A surface that mixes charged side chains, a tryptophan ring and loop backbone poses a chemical problem: a binder must cover the nonpolar parts without stranding the polar ones. This site on a nitroreductase from Gammaproteobacteria presents that problem to a 75-residue minibinder. All structures and binding outcomes here are computational predictions, not measurements.

Target: MNVFTALETRRSIRQYTSNNPIPQAHFDALINAVRVSPTSFNIQHWRIVRVLDSALRHQLQEAAWGQEQITGAQELLILCGDIDAWQKNPERYWRNLETDKQNYIVNMLKDFYSSKSQLQRDEAIRSCAIAAQSLMLAAKALGYDSNPMIGFDADDVGKIINLPNQHVVTMMITLGKANEAAGVRGGDIPLNELLVMNTFS

Starting binder: SREEEFERLLRLAEEGKATPEKVEEVVEENLTESEKRQGISLVKAIKVRYGANSIVPPEKMRKFIKMVKQGPPSY

Folding the sequences together gives this model.
């Protein structure tokens, strides 16, 4: 499946078949789609919680206001951002470079991020959002369906998964094979609102 | 009326009487079909997580009512 077909045909799917497990080789490919996603300074802020335990999924379903895809999907992933990842041994993000080049980039990274709490959080969330779309497109290309979710109590989800300090729950993603088609697409904003030439007026 | 049902839910929670069964009884009256489906889904999830004898506190009930009226935010 080419990328444009995946983009056009990916929909938010909330009802999944119960008899279509995702093979480990396909799951590994989905995780690799996250791994190769762009992230500022290669920091890779993403921490993905794969929820396999049924009791845990039911707790998360309640935290998501009873949404049935939480327990009905083949896979449930919780995408968390590590807000402090920029300062956690950042040399490791550049281990394939020569030491002097590595030191140069790490010093730029530290200067860019230090003392900028909103930037630190924004980049953690942004990295996760890029990875989430990469993952959902890869799932579509492999013949699966997905649903990105924001309809949950994030503090409650964090408590359920024992989220560490300085981490943020950015979204949950369900994966599986659609049992029902998505509804119609809602509508588009005008092109001239979406695409602004040069400057806002 | 719908507003009367939502007020009953809040009153149950304020009085410490909002068990899943009591909440479900109110949700099945005078609400739209969409609201009933959402409310039943939430009550079922509360029962599984917290048990049939749990009490929904006032802060959680306000969130419950919001989600019943509008549904959860979505992509």
């Amino acid at each position: 499946m080419n990328v444009f077909t995946a983009l056009e045909t990916r929909r938010s799917i909330r009802q999944y078949t119960s008899n279509n497990p995702i093979p480990q080789a396909h799951f590994d490919a989905l995780i690799n789609a996250v791994r190769v996603s762009p992230t500022s300074f290669n920091i890779q802020h993403w921490r993905i919680v794969r929820v396999l335990d049924s009791a845990l999924r039911h707790q998360l379903q309640e935290a998501a206001w009873g949404q049935e895809q939480i327990t009905g999907a083949q896979e449930l992933l919780i995408l968390c951002g590590d807000i402090d990842a920029w300062q956690k041994n950042p040399e490791r993000y550049w281990r394939n470079l020569e030491t002097d080049k590595q030191n140069y980039i790490v010093n730029m990274l530290k200067d860019f991020y230090s003392s900028k709490s909103q930037l630190q959080r924004d980049e953690a969330i942004r990295s996760c959002a890029i990875a989430a779309q990469s993952l959902m497109l890869a799932a579509k290309a492999l013949g699966y369906d997905s649903n990105p979710m924001i309809g949950f109590d994030a503090d409650d989800v964090g408590k359920i998964i024992n989220l560490p300090n300085q981490h943020v729950v950015t979204m949950m993603i369900t994966l599986g094979k659609a049992n029902e088609a998505a509804g119609v697409r809602g509508g588009d904003i005008p092109l001239n609102e979406l695409l602004v030439m040069n400057t806002f007026s | 009326s719908r507003e009367e049902e939502f007020e009953r839910l809040l009153r149950l929670a304020e009085e410490g009487k909002a068990t899943p069964e009591k909440v479900e009884e109110v949700v099945e009256e005078n609400l739209t079909e969409s609201e009933k489906r959402q409310g039943i889904s939430l009550v079922k999830a509360i029962k599984v997580r917290y048990g049939a004898n749990s009490i929904v506190p006032p802060e959680k009930m306000r969130k419950f009512i919001k989600m019943v009226k509008q549904g959860p935010p979505s992509y």

The binder's helices 3 and 4 meet the target around E62 and W65, while its C-terminal tail reaches target S12, R14 and P148 to G151. Each trial mutates the current lead, initially the starting binder, and is compared with it.

Trial 1. What do P72L and Y75E do?

Result: They are strongly disfavored by the calculation, which gives no reliable pose. In the lead's tail, P72 rests on target W65 and Q67, and Y75 on target P148, M149 and I150. Glutamate plausibly suits that nonpolar patch poorly, though losing proline's rigidity may also matter.

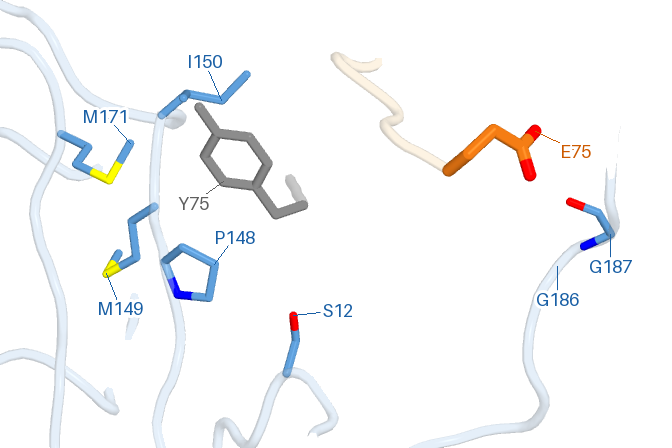
Y75E near target P148, M149 and I150, overlaid on the earlier pose, with the old side chain gray, the new orange and target residues blue. These views use one predicted model apiece and draw its polar contacts as dashes; a bond that most other predictions lack is treated as absent in the text.

Trial 2. What if P72L comes with Y75M?

Result: The pair ranks far lower. Both new side chains keep their predecessors' partners, but binder P73 trades its backbone hydrogen bond with target G151 for simple packing. Nonpolar contact alone apparently does not reproduce the tail's fit.

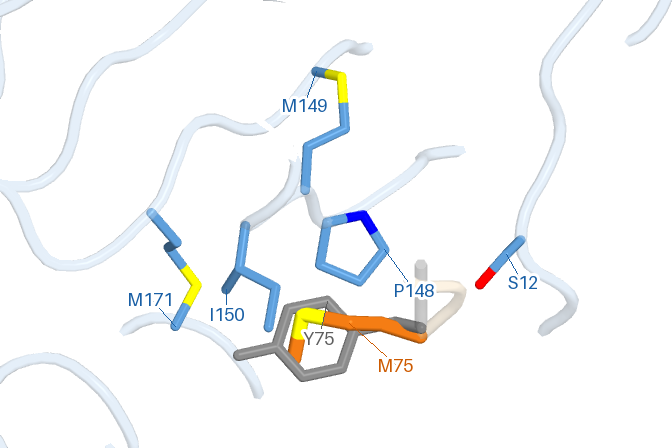
Y75M beside target P148, M149 and I150.

Trial 3. How do L42I and K60N fare?

Result: They are predicted to be strongly deleterious. Binder I42, in helix 3, still touches target W65, but neutral N60, in helix 4, loses lysine's salt bridge to target E62. Binder A45 and I46 also leave that glutamate, and new salt bridges elsewhere evidently fail to compensate.

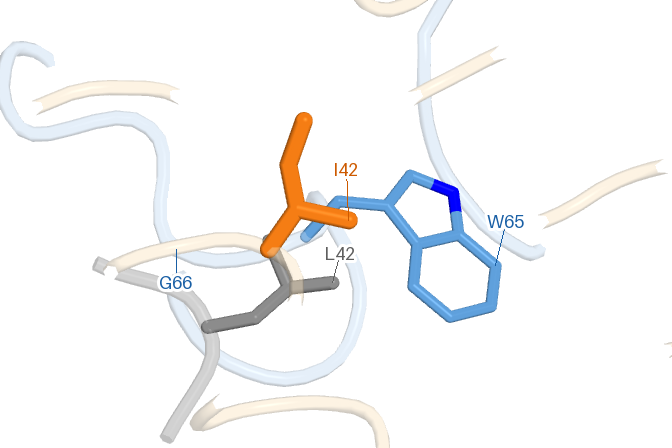
L42I with target W65 and G66.

Trial 4. How does L42I perform with Y75L?

Result: This variant ranks much lower, with no dependable pose. Isoleucine branches close to the helix backbone beside target W65, and leucine offers the patch around target M149 no flat ring. Either could be responsible.

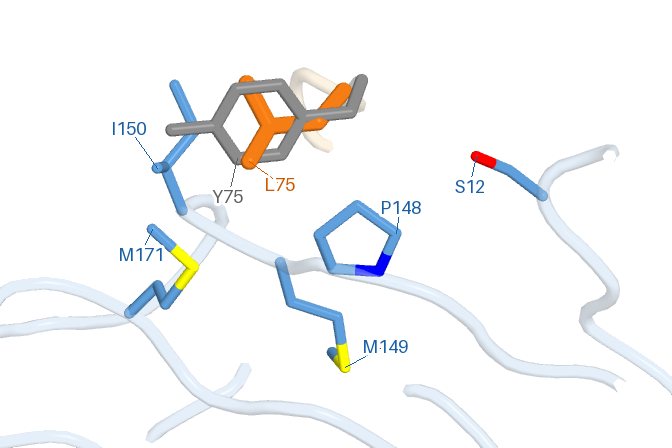
Y75L with target P148, M149 and I150.

Trial 5. What follows from K63R and Y75R?

Result: The calculation heavily disfavors them and cannot settle on a pose. Binder K63, in helix 4, normally lies against target W65 and pairs with target D153. Arginine preserves its charge, whereas at position 75 it brings charge to nonpolar partners, perhaps the greater disruption.

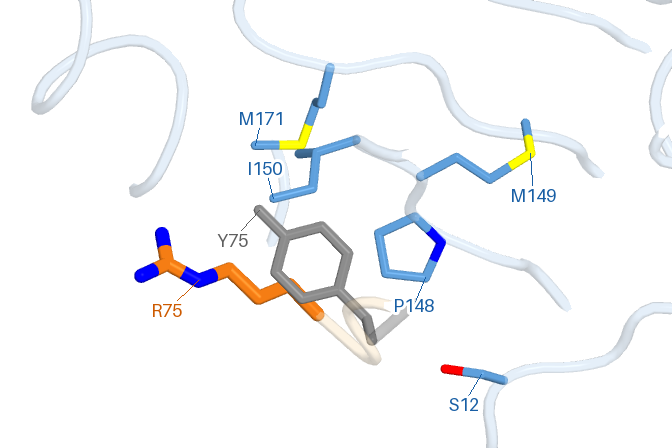
Y75R near target P148, M149 and I150.

Trial 6. What is the effect of M67I with Y75I?

Result: The design ranks far lower. Binder I67, in helix 4, retains contact with target W65, and I75 with target P148 to I150. However, the tail loses the backbone hydrogen bond from position 75 to target S12, and binder P72 leaves the tryptophan. Branched side chains may seat the tail differently.

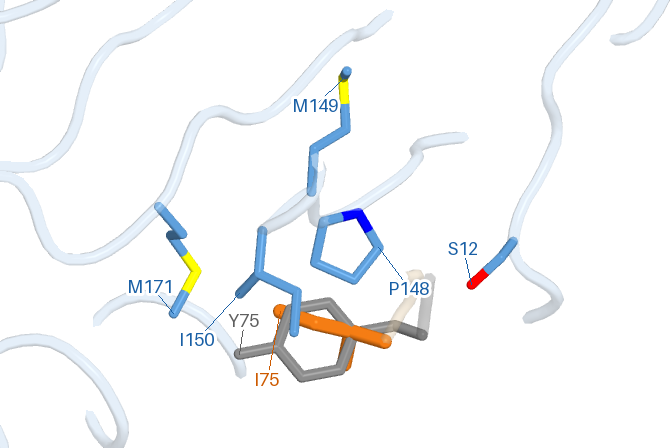
Y75I with target S12, P148, M149 and I150.

Trial 7. Where do A45V and Y75R place the design?

Result: They rank it far below the lead, and its pose is uncertain. Valine adds bulk where binder A45, in helix 3, meets target E62. Arginine again replaces the terminal ring, making it a suspect, although it is never tested alone.

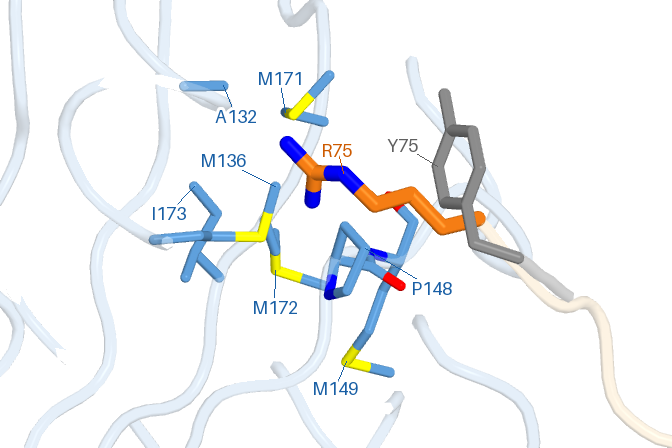
Y75R overlaid on the earlier pose, near target M136, P148, M149 and M171.

Trial 8. How does the calculation treat M67F and S74Y?

Result: Both together are strongly disfavored, yielding no trustworthy pose. Flexible binder M67 lies on target W65, and small S74, in the tail, hydrogen-bonds to target R14. Rigid rings may crowd either spot.

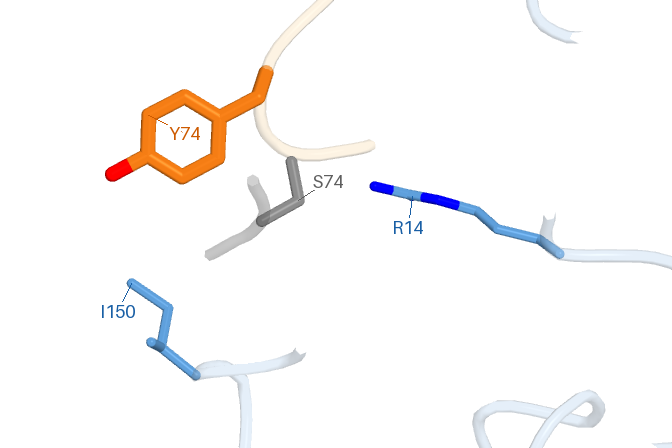
S74Y overlaid on the earlier pose, near target R14 and I150.

Trial 9. What about K60Y and S74N?

Result: A large deleterious effect is predicted, and placement is unreliable. Tyrosine cannot supply binder K60's charge to target E62. Asparagine could still hydrogen-bond to target R14, but with a different reach from serine.

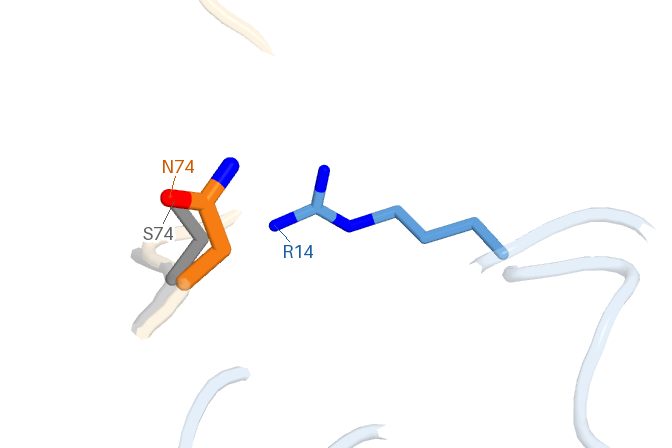
S74N beside target R14.

Trial 10. What happens with A45V and R49M?

Result: The pair ranks much lower. Binder V45 adds contact with target Q61. In the same helix, M49 still touches target Q59 and E62 but loses arginine's salt bridges to target E62 and D156 and its packing on target I160. Leaving those acids without arginine is a plausible cost.

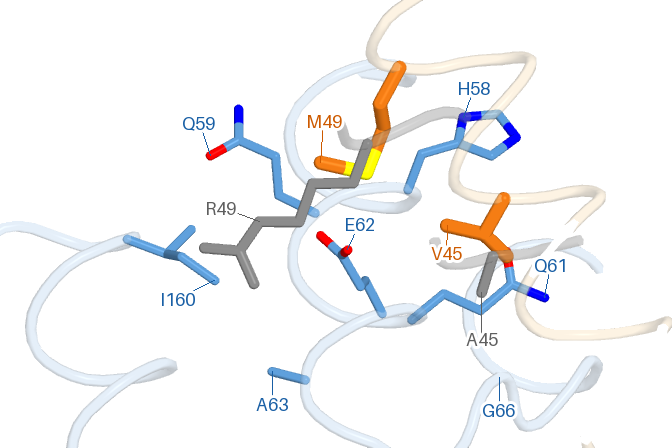
R49M and A45V among target H58, Q59, Q61, E62 and I160.

Trial 11. How do K60H and Y75I compare with the lead?

Result: They are heavily disfavored, with no convincing pose. Histidine, shorter than lysine and mostly neutral, is probably a poor partner for target E62, while isoleucine again removes the ring from target P148 to I150.

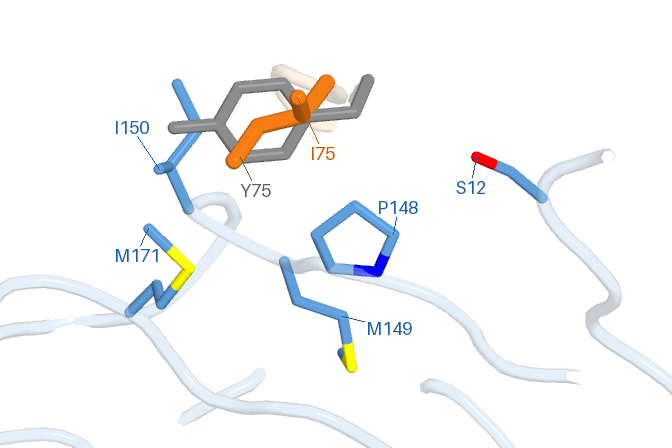
Y75I near target P148, M149 and I150.

Trial 12. What do Y50G and P72S bring?

Result: They rank far lower and leave the pose unresolved. Glycine removes the helix 3 side chain touching target E62, and serine replaces the proline against target W65 and Q67. Both could loosen the backbone as well as reduce packing.

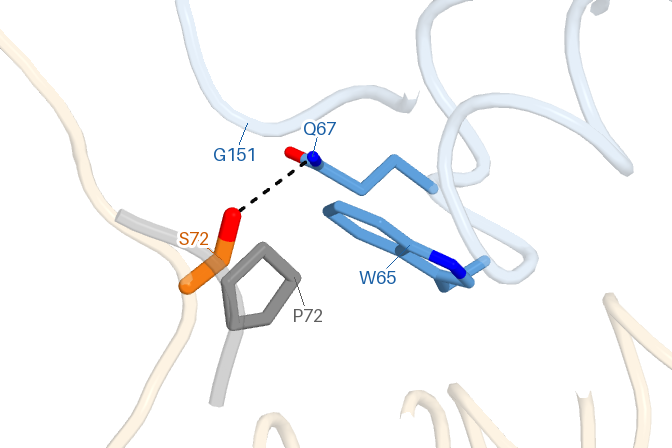
P72S with target W65, Q67 and G151.

Trial 13. What comes of K60D with P73F?

Result: The combination is predicted to be highly deleterious, and no firm pose emerges. Aspartate may repel target E62. Phenylalanine replaces a tail proline that rests on target I150 and may shape the backbone for hydrogen bonding to target G151.

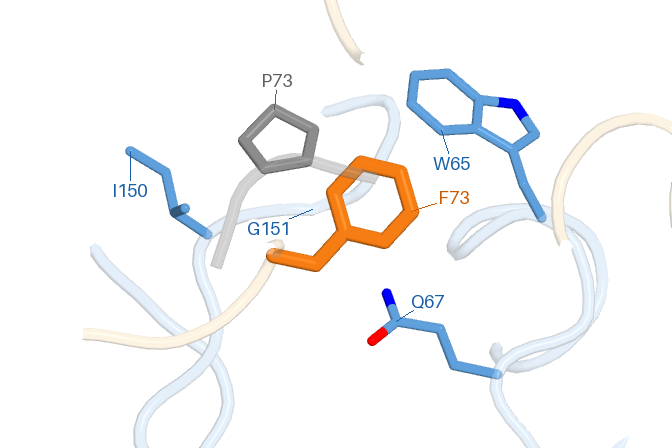
P73F near target W65, Q67, I150 and G151.

Trial 14. How do L42M and I46L fare?

Result: They are favored by the calculation, and both carry forward into the current lead. In helix 3, M42 keeps contact with target W65 and L46 with target E62, while binder P73 gains packing on target G151. Methionine's flexibility and leucine's greater helix preference might help, but the nearly unchanged contacts do not settle why.

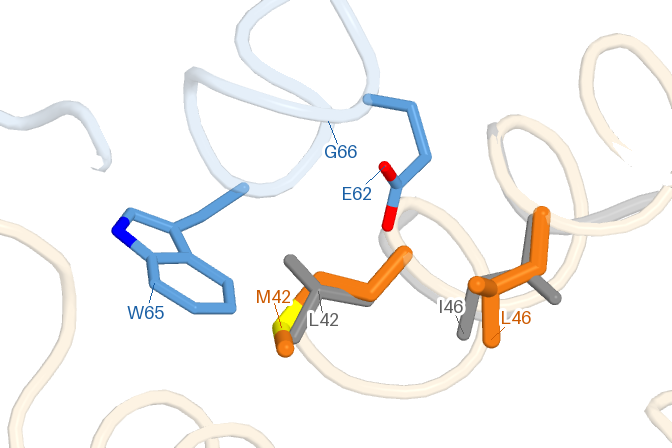
L42M and I46L with target E62, W65 and G66.

Trial 15. What is the effect of K63T and P72I?

Result: The variant ranks far lower. Binder I72 keeps proline's partners, and T63 still touches target W65 but loses the salt bridge to target D153. Binder K60 picks up that acid, yet helix 3 loses contacts, including binder Q38's hydrogen bond to the target W65 backbone. The loss of charge may shift the wider interface.

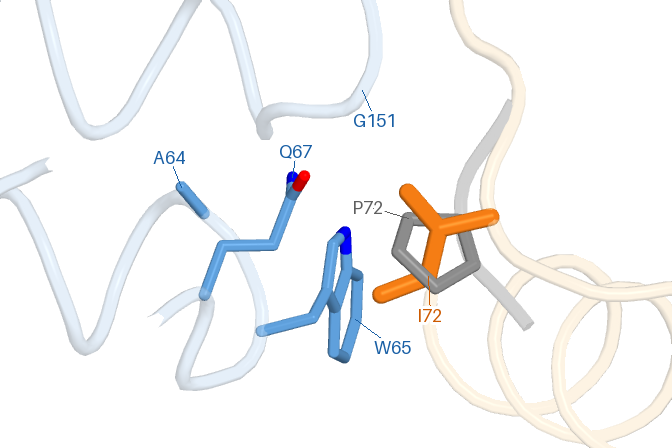
P72I with target W65, Q67 and G151.

Trial 16. What do L46V and K60M do?

Result: They are strongly disfavored, without a reliable pose. Both positions face target E62: valine shortens the packing side chain, and methionine approximates lysine's shape without its charge. Their separate effects are unknown.

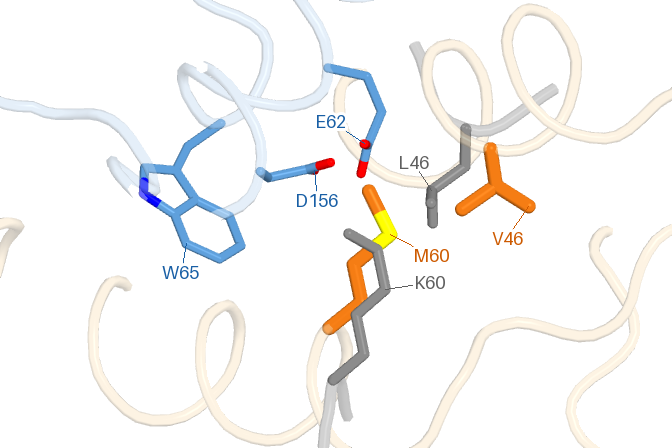
K60M and L46V overlaid on the earlier pose, near target E62, W65 and D156.

Trial 17. What follows from L46Y and F64M?

Result: The pair ranks higher and joins M42 in the current lead. Binder Y46 packs against target E62 as leucine does, while position 64, in helix 4, only grazes target W65 with either side chain. Binder A45 gains target Q61 and binder K60 gains target W65, although binder Y50 leaves target E62 and binder P72 leaves target G151. The helices may settle more favorably, but neither mutation can take sole credit.

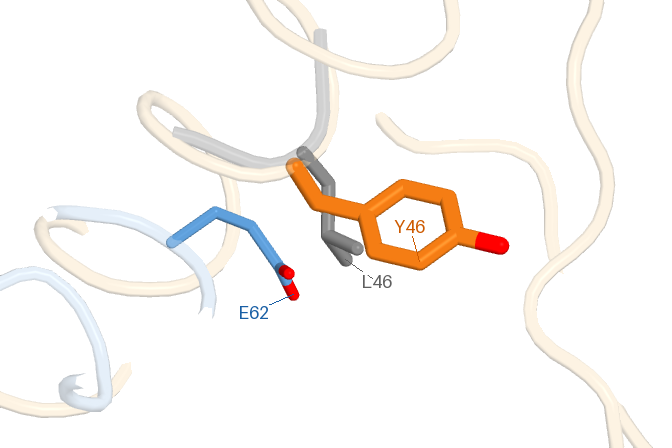
L46Y beside target E62.

Trial 18. How do M64Y and S74E perform?

Result: They are predicted to be strongly deleterious. Binder Y64 hydrogen-bonds to target E62 and packs on target W65, and binder E74 forms a salt bridge with target R14. But binder Q38 loses its hydrogen bond and K60 its packing, both with target W65, and binder K63 loses target D153. Attractive new contacts seem to come at the expense of established ones.

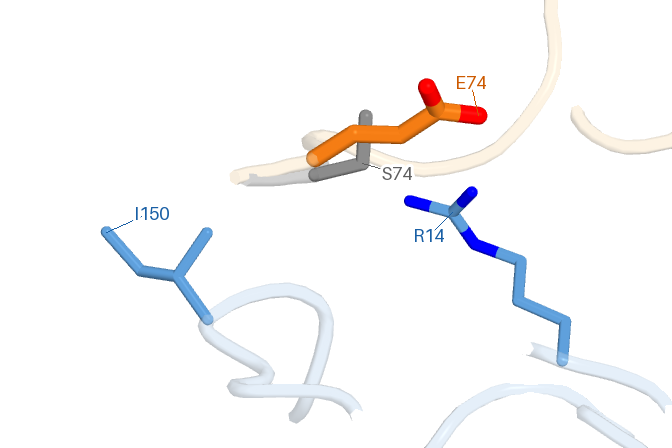
S74E with target R14 and I150.

The best design comes from trial 17 and carries L42M, I46Y and F64M. It ranks far above the start, with a confidently predicted interface.

Final binder: SREEEFERLLRLAEEGKATPEKVEEVVEENLTESEKRQGISMVKAYKVRYGANSIVPPEKMRKMIKMVKQGPPSY

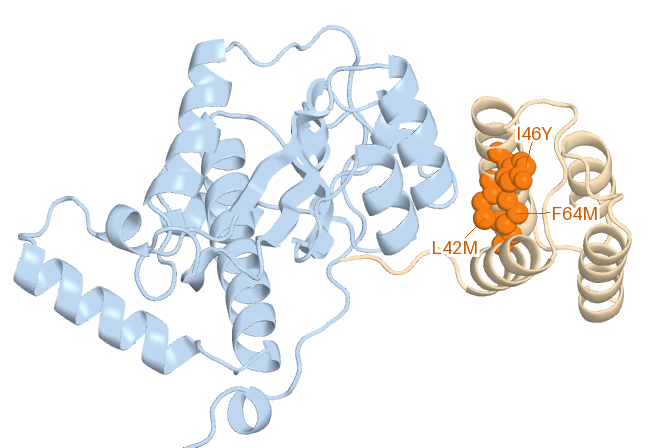
The final complex, with the target pale blue, the binder pale orange and side chains that differ from the start as orange spheres.

The predictions favor a binder that surrounds target W65 with M42, M67, P72 and the stems of K60 and K63, while binder Q38 and S41 hydrogen-bond to the backbone of target W65 and G66. They favor long, positive side chains facing the acids: binder R49 for target E62 and D156, K60 for target E62, and K63 for target D153. Beside target E62, small binder A45 and a large side chain at 46, leucine or tyrosine, fare best.

In the tail, the favored arrangement keeps prolines at 72 and 73, a small serine at 74 for target R14, and tyrosine at 75 against target P148 to I150, with backbone hydrogen bonds to target G151 and S12. Because every trial pairs mutations, these individual preferences remain inferences. The calculations argue against replacing the terminal ring or the prolines, removing the positive charges, or adding contacts that displace those already around target W65.